# Reading mutations in a nanobody designed against thioredoxin

The target is thioredoxin from Bacteroidota: MVEDHEKILTLTDKNFQQQTRNKIVLIDFWASWCAPCRMMAPVLNDVAKELNGNSLVGKVNIEQYQSLAQRFGVRSIPTLILLKNGIEVNRFVGVKSKDFLLQQIGKV

The starting nanobody, numbered sequentially along its chain: QVQLVESGGGLVRPGGSLRLSCAASGSVSSIILQGWYRQAPGKQRELVARIDGRGIIQYADSVKGRFTISRDNAKNAVYLQMNSLKPEDTAVYYCNAVVPDLVEILYWGQGTQVTVSS

Co-folded model of the target and the binder:
């Protein structure tokens, strides 16, 4: 199991609003029992290393924060949701490449 | 496609027992994980118990020793035996199933109410 890079934000119901306000955040909705979610972990680490400035990667464990998963209507995982200033601007379902995610973040 | 139907909820006194059932239909051979979650008023939904395809079980700390999850593969049913019930166990209980595709798809039942009250 690949540990998260130090730049990756652990999002909770308590810190979600503050951490996503005035920022661009790519959010990975995941669970430990989810095999394709584990495939995304190293990809998201690489994405986080290459981001600068106002763009961040965050992760929501759907087992711990069911209310966040329900708020965004997450019915399958991994689901990656791109927020700008706390508002969803895009979402991507399934495993995605680093280059794809960086391109999507750059368009925002 | 998987459909889940819960049954067995009701009103019971503290210290009593209930057995919840979850019948699965549709593409049931694809299910890799099944479980029970609950949601009390004003709280988020939380895991109660789950069982995977190999029979590995996980329980929430608050129910360990009191609740038992079991599965009948011939009937495509999952059960939650709830003993020594407390008022804190009052909630809507939901059956959950996970089906792999290119992603892990989560299916939920409609819920069954459990009320533990004097």
């Amino acid at each position: 199991m690949v540990e998260d890079h130090e730049k990756i934000l652990t999002l909770t119901d308590k810190n979600f609003q503050q951490q996503t306000r005035n920022k661009i955040v790519l959010i990975d909705f995941w669970a430990s029992w989810c095999a394709p979610c584990r495939m995304m972990a190293p990809v998201l680490n690489d994405v986080a290393k290459e981001l600068n400035g106002n763009s961040l990667v965050g992760k929501v464990n759907i087992e711990q924060y069911q209310s966040l998963a329900q708020r965004f209507g997450v019915r399958s995982i991994p689901t990656l949701i791109l927020l700008k200033n706390g508002i969803e601007v895009n979402r991507f379902v399934g495993v995605k490449s680093k280059d794809f995610l960086l391109q999507q973040i750059g368009k925002v | 496609q998987v459909q889940l139907v819960e049954s067995g909820g009701g009103l019971v006194r503290p210290g009593g027992s209930l057995r919840l059932s979850c019948a699965a239909s549709g593409s049931v051979s694809s299910i890799i994980l099944q479980g029970w979650y609950r949601q009390a008023p004003g709280k988020q939904r939380e895991l109660v118990a789950r069982i995977d395809g190999r029979g590995i079980i996980q329980y929430a700390d608050s129910v360990k020793g009191r609740f038992t999850i079991s599965r009948d593969n011939a009937k495509n049913a999952v059960y939650l035996q709830m003993n020594s019930l407390k008022p804190e166990d009052t909630a809507v209980y939901y059956c959950n199933a996970v089906v792999p595709d290119l992603v892990e798809i989560l299916y939920w039942g409609q819920g069954t109410q459990v009320t533990v009250s004097s």

All structures and binding effects described here are predicted by computation, not measured in a laboratory.

## R50M

True or false: the R50M variant would outperform the starting design? False, it is predicted to bind far more weakly. Arg50, in the binder's CDR2, forms a salt bridge with target Glu63. Methionine is long but uncharged, so losing that pairing is a likely cause, although the variant cannot be placed reliably on the target. The start remains the current lead.

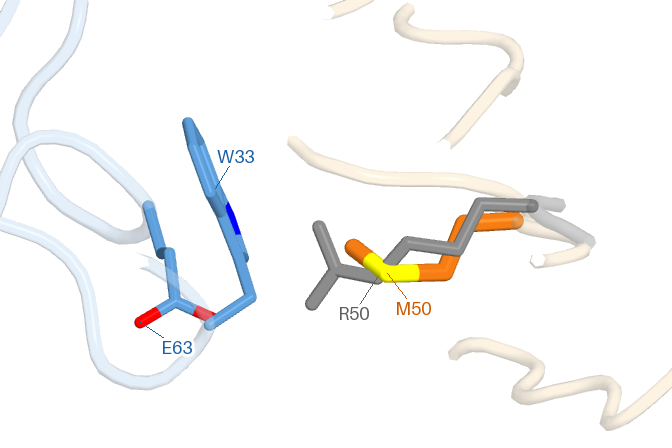
R50M is shown near target Trp33 and Glu63, with the old side chain gray, the new one orange and target residues blue. Dashes in these pictures mark polar contacts in a single prediction; some don't hold up in repeat predictions, and the text doesn't count them.

## R50N

How does the R50N variant bind compared with the current lead? It is predicted to bind more weakly. Its pose is uncertain, but asparagine is short and neutral, which suggests that polarity alone cannot replace arginine's attraction to target Glu63.

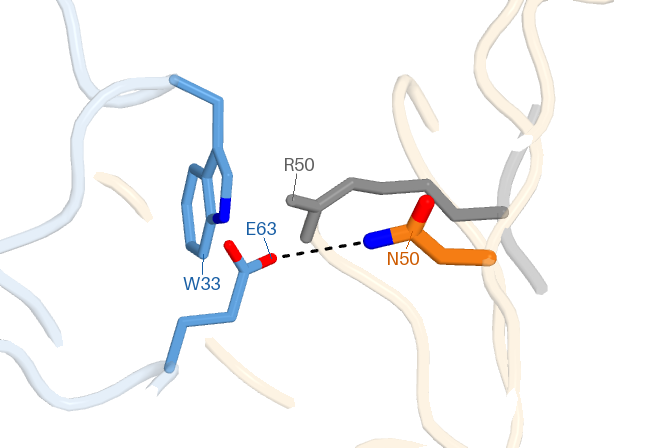
R50N is shown with target Trp33 and Glu63.

## R50W and V103F

How would you characterise the impact of R50W and V103F on the bound state? The modelled complex is greatly destabilised. Tryptophan removes the charge facing target Glu63, while phenylalanine enlarges a CDR3 valine that rests against target Ser76, Ile77 and Val93. No dependable structure emerges, and this step cannot divide the loss between the mutations.

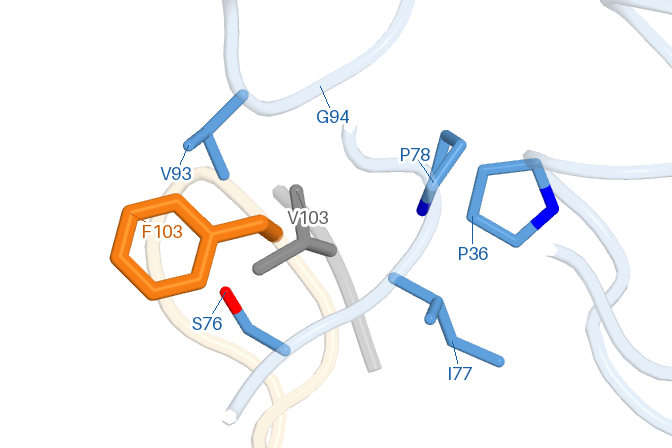
V103F is shown among target residues including Ser76, Ile77 and Val93.

## V103L

Is it true that V103L alone would beat the current lead? No, it is predicted to fall far behind. Leucine is hydrophobic like valine, but it is longer and branches farther from the backbone. The space beside target Ser76, Ile77 and Val93 may need a compact shape, though there is no trustworthy pose to confirm this.

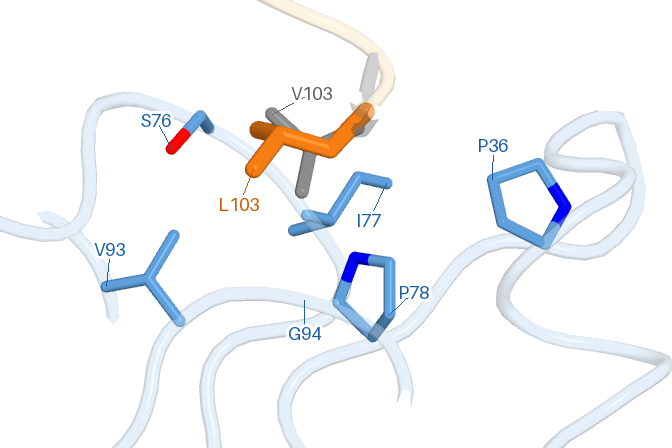
V103L is shown beside target Ser76, Ile77 and Val93.

## V103Q

How would you describe binding after V103Q? It is predicted to be much weaker than the current lead's. The new contacts are unresolved, but glutamine brings extra length and a polar amide to where valine meets target Ile77 and Val93, plausibly a poor match for those nonpolar neighbours.

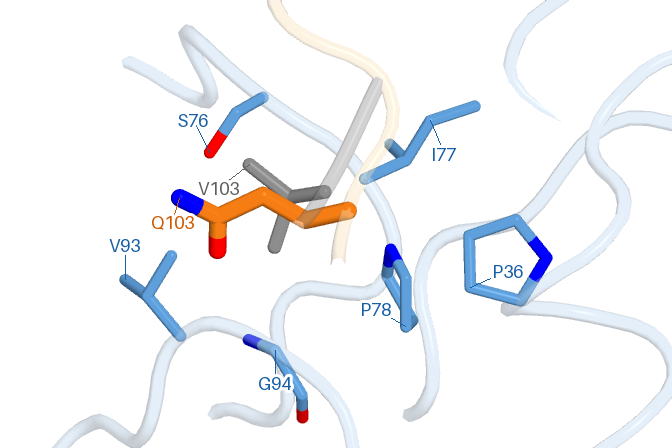
V103Q is shown with target Ser76, Ile77 and Val93.

## E104Y

What does E104Y do to the bound state? It strongly stabilises the predicted complex, and the variant becomes the current lead. In CDR3, Glu104 lies against target Trp33, Cys34 and Pro36 and hydrogen bonds to the backbone of target Ala35. Tyrosine gives up that bond but keeps the packing and the backbone-to-backbone hydrogen bond with target Ile77. An aromatic ring probably suits this largely nonpolar patch better than a carboxylate, which is costly to take out of water.

The binder's framework contacts shift too. Gln44, Leu47 and Trp108 now touch target Asp13, Glu63 and Gln66, respectively. Binder Tyr37 loses its hydrogen bond to target Glu63, and Gln44 loses those to the backbone of target Gln66 and Ser67.

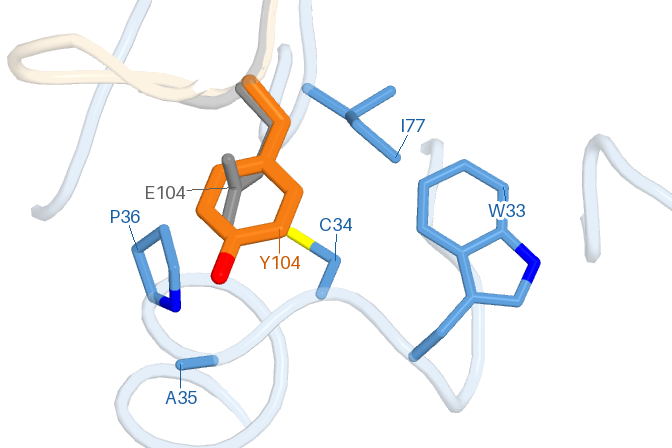
E104Y is shown with target Trp33, Cys34, Ala35, Pro36 and Ile77.

## V103H and Y104N

True or false: V103H with Y104N would outperform the current lead? False, predicted binding is far weaker, and the binder's placement is unclear. Histidine puts a polar ring where valine meets target Ser76, Ile77 and Val93, and asparagine offers less surface than tyrosine to target Trp33 and Pro36. Either mutation or both could be responsible.

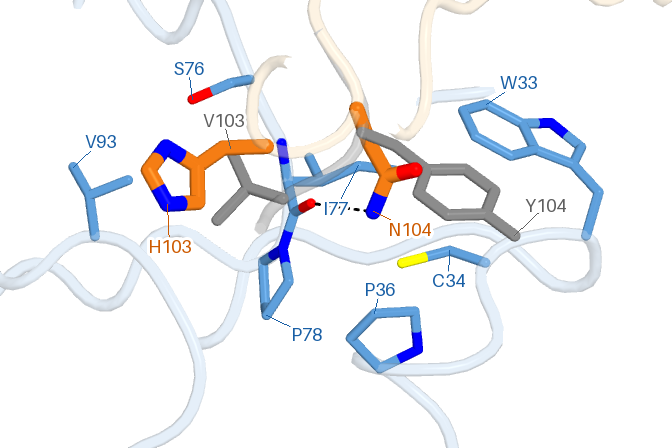
Y104N and V103H are shown with target Trp33, Pro36, Ser76, Ile77 and Val93.

## R50I and L102I

How does a variant carrying R50I and L102I compare with the current lead? It is expected to bind much more weakly. Ile50 makes no lasting target contact, so the salt bridge and packing with target Glu63 disappear, and binder Leu47 also loses touch with that residue. CDR3 position 102 only grazes target Pro36 before and after. The contacts point toward position 50, though this step does not isolate it.

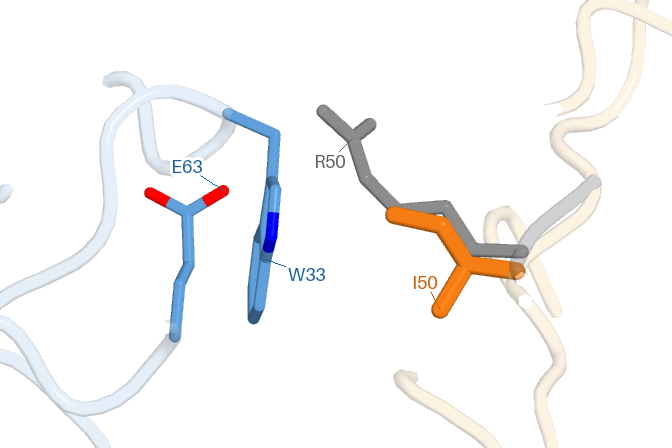
R50I is shown near target Trp33 and Glu63.

## Y104W

What is the impact of Y104W on the bound state? The computed complex is destabilised. Tryptophan keeps tyrosine's contacts and also reaches target Ala35, while binder Leu106 shifts its packing from target Arg75 to Ser76. The larger ring may disturb the loop's fit, but the contacts do not clearly explain the loss.

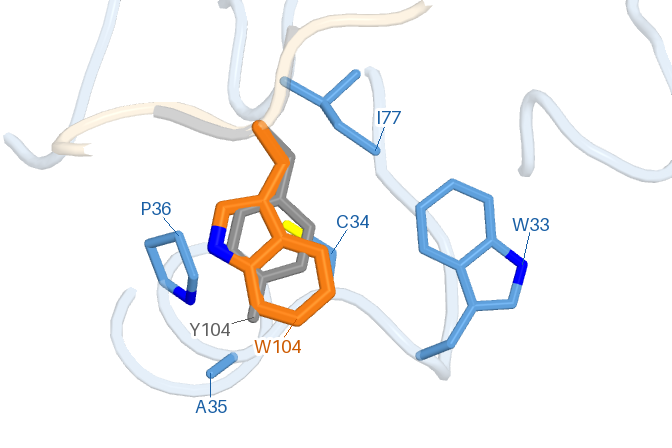
Y104W is shown with target Trp33, Cys34, Ala35 and Pro36.

## L106R

Would the L106R variant outperform the current lead? No, it is predicted to underperform by a wide margin. Leu106, in CDR3, leans on target Arg75, and their backbones share a hydrogen bond. The variant has no reliable pose, but swapping a hydrophobic side chain for a positive one beside another arginine plausibly costs packing and adds repulsion.

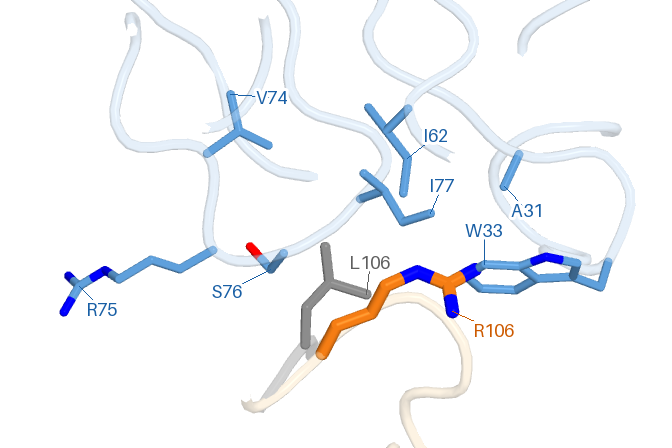
L106R, laid onto the earlier design's pose, is shown with target Trp33, Ile62, Arg75 and Ser76.

## L106Y

How tightly does the L106Y variant bind relative to the current lead? Far less tightly, according to the prediction, and its geometry is uncertain. Tyrosine is neutral, so charge cannot explain both results at this position. Leucine's size and aliphatic shape may be what lets the binder's backbone pair with target Arg75.

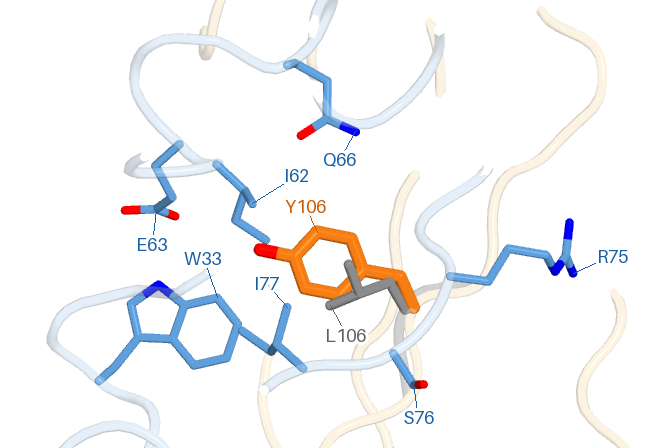
L106Y is shown with target Trp33, Ile62, Gln66 and Arg75.

## Y104V

How does Y104V affect the bound state? It is predicted to destabilise it. Valine still touches target Trp33, Cys34 and Pro36, and adds packing to the backbone bond with target Ile77. Binder Leu106 trades packing on target Arg75 for Ile62. A small side chain may reach the same neighbours without covering them as well as tyrosine does.

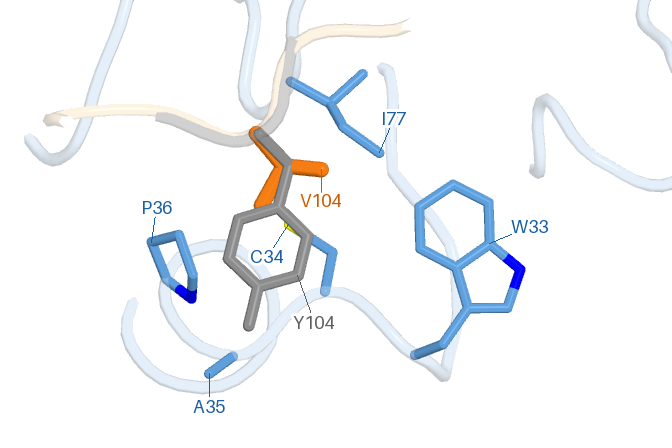
Y104V is shown with target Trp33, Cys34, Pro36 and Ile77.

## R50P

True or false: R50P would improve on the current lead? False, it is expected to underperform. Arginine both lies against target Glu63 and pairs with its charge, whereas proline makes no persistent target contact. The missing salt bridge is again the likely cost.

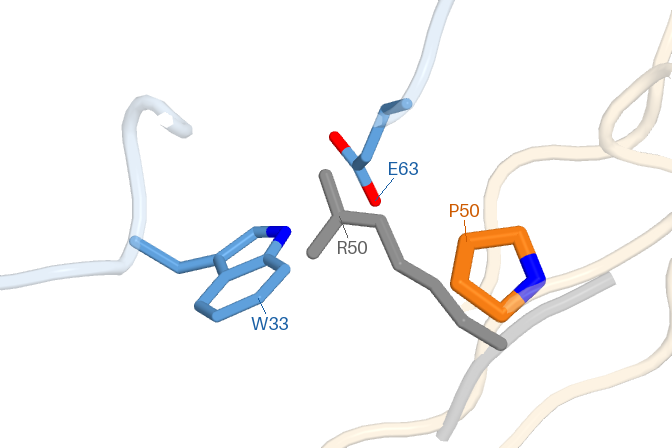
R50P is shown beside target Trp33 and Glu63.

## Q58K

How does the Q58K variant bind compared with the current lead? It is predicted to bind more tightly and takes over as the lead. Gln58, in CDR2, has no stable target contact, but lysine forms a salt bridge with target Glu63. Binder Arg50 also gains packing against target Trp33. Extra positive charge near the glutamate may help, as may that adjustment of Arg50.

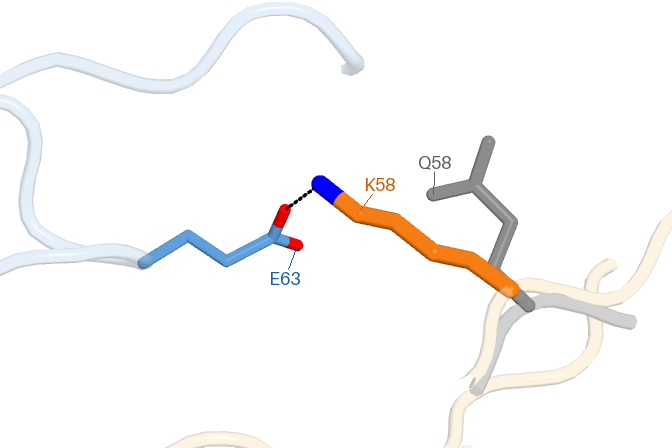
Q58K is shown with target Glu63.

## R50D and K58D

How would you characterise the bound state after R50D and K58D? It is strongly destabilised in the prediction. Neither position now pairs with target Glu63. Binder Asp50 loses arginine's packing on target Trp33 and puts a negative charge close to Glu63, while Asp58 stays out of regular contact. Lost attraction and new repulsion probably combine.

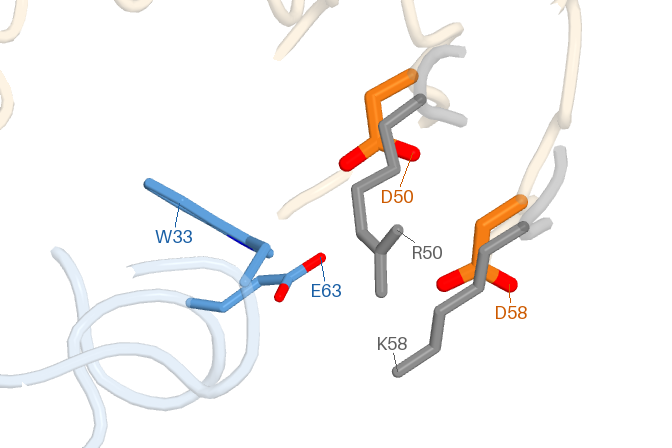
R50D and K58D are shown with target Trp33 and Glu63.

## Q34T and K58Y

Is it true that Q34T with K58Y would outperform the current lead? No, the two are predicted to roughly tie, and the lead is kept. Position 34, in CDR1, makes no sustained target contact in either form. Tyr58 loses the salt bridge to target Glu63, while binder Gln44 gains packing on target Ser67. Either that bridge is dispensable or other changes offset its loss.

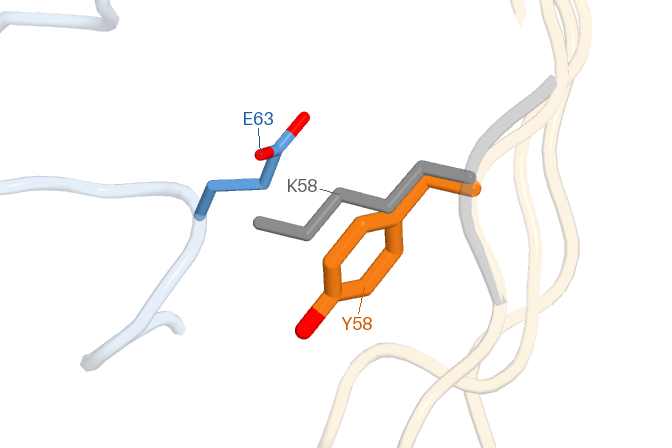
K58Y is shown with target Glu63.

## D101G and I105L

How would you describe binding with D101G and I105L, both in CDR3? It is predicted to be tighter, and this variant becomes the current lead. Gly101 brushes target Pro36, where aspartate has no consistent contact, and position 105 only skims target Arg75 and Ser76 either way.

Elsewhere, binder Leu106 gains packing on target Ile62 and Ser76, while binder Arg50 and Val103 lose theirs on target Trp33 and Ile77, respectively. Glycine's flexibility, the removed charge or leucine's different branching might let the loop settle better, but neither mutation can be credited alone.

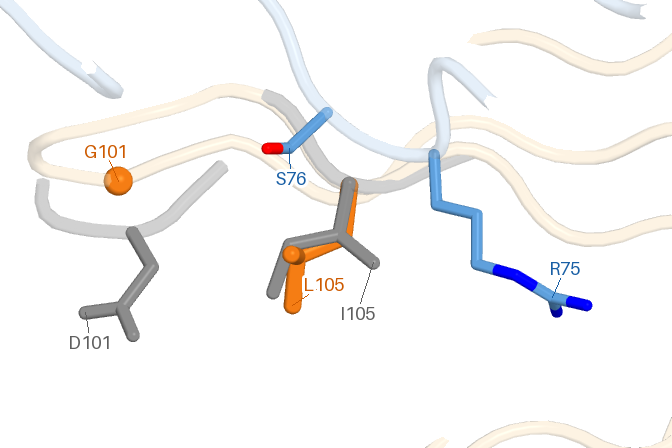
I105L and D101G are shown with target Arg75 and Ser76.

## Y104R

What effect does Y104R have on the bound state? The modelled complex is destabilised. Arginine retains packing on target Trp33 and Cys34 and the backbone bond with Ile77, but no longer covers Pro36. Binder Val103 loses target Val93, although binder Arg50 regains target Trp33. A flexible, charged side chain seems to suit this patch less well than tyrosine.

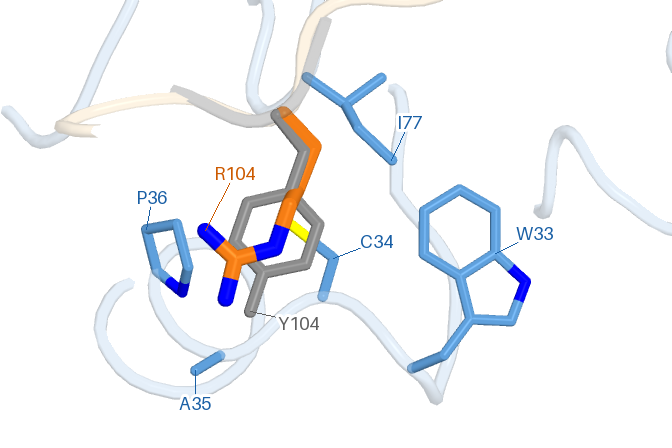
Y104R is shown with target Trp33, Cys34, Pro36 and Ile77.

## What this target wants from a binder

The best design carries Q58K, D101G, E104Y and I105L, and is predicted to bind far better than the start, with a confidently modelled interface.

Its sequence is: QVQLVESGGGLVRPGGSLRLSCAASGSVSSIILQGWYRQAPGKQRELVARIDGRGIIKYADSVKGRFTISRDNAKNAVYLQMNSLKPEDTAVYYCNAVVPGLVYLLYWGQGTQVTVSS

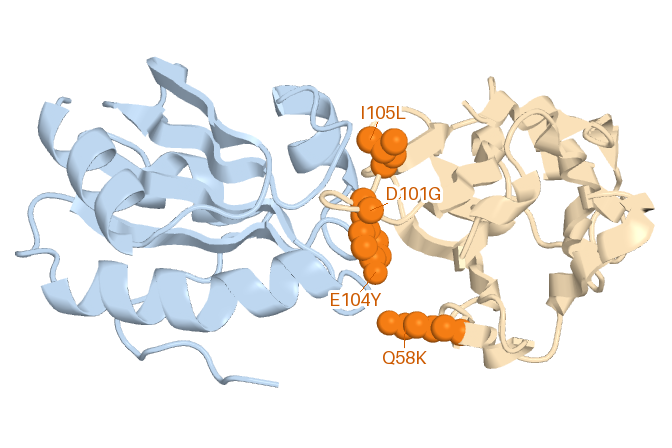
The whole final complex is shown with the target pale blue, the binder pale orange and the side chains that differ from the start as orange spheres.

The predictions favor a CDR3 whose backbone pairs with target Ile77 and Arg75, through binder positions 104 and 106, and whose side chains fit the surface around target Trp33. At 104 they prefer tyrosine, lying against target Trp33, Cys34 and Pro36. Tryptophan, valine and arginine do worse there, and glutamate far worse. They favor compact valine at 103 over the longer leucine or glutamine, and leucine at 106 over arginine or tyrosine. Binder Gly101 and Leu105 are supported only as a pair.

In CDR2, the predictions favor positive charge facing target Glu63. Every variant that replaces binder Arg50 falls behind. Lysine at 58 improves on glutamine but appears less essential, and making both positions acidic is strongly disfavored.

Binder Leu33 and Val98 also rest on target Trp33, and framework residues meet the target helix at Gln66, Ser67 and Gln70, but no step mutates those binder positions, so their preferences remain open.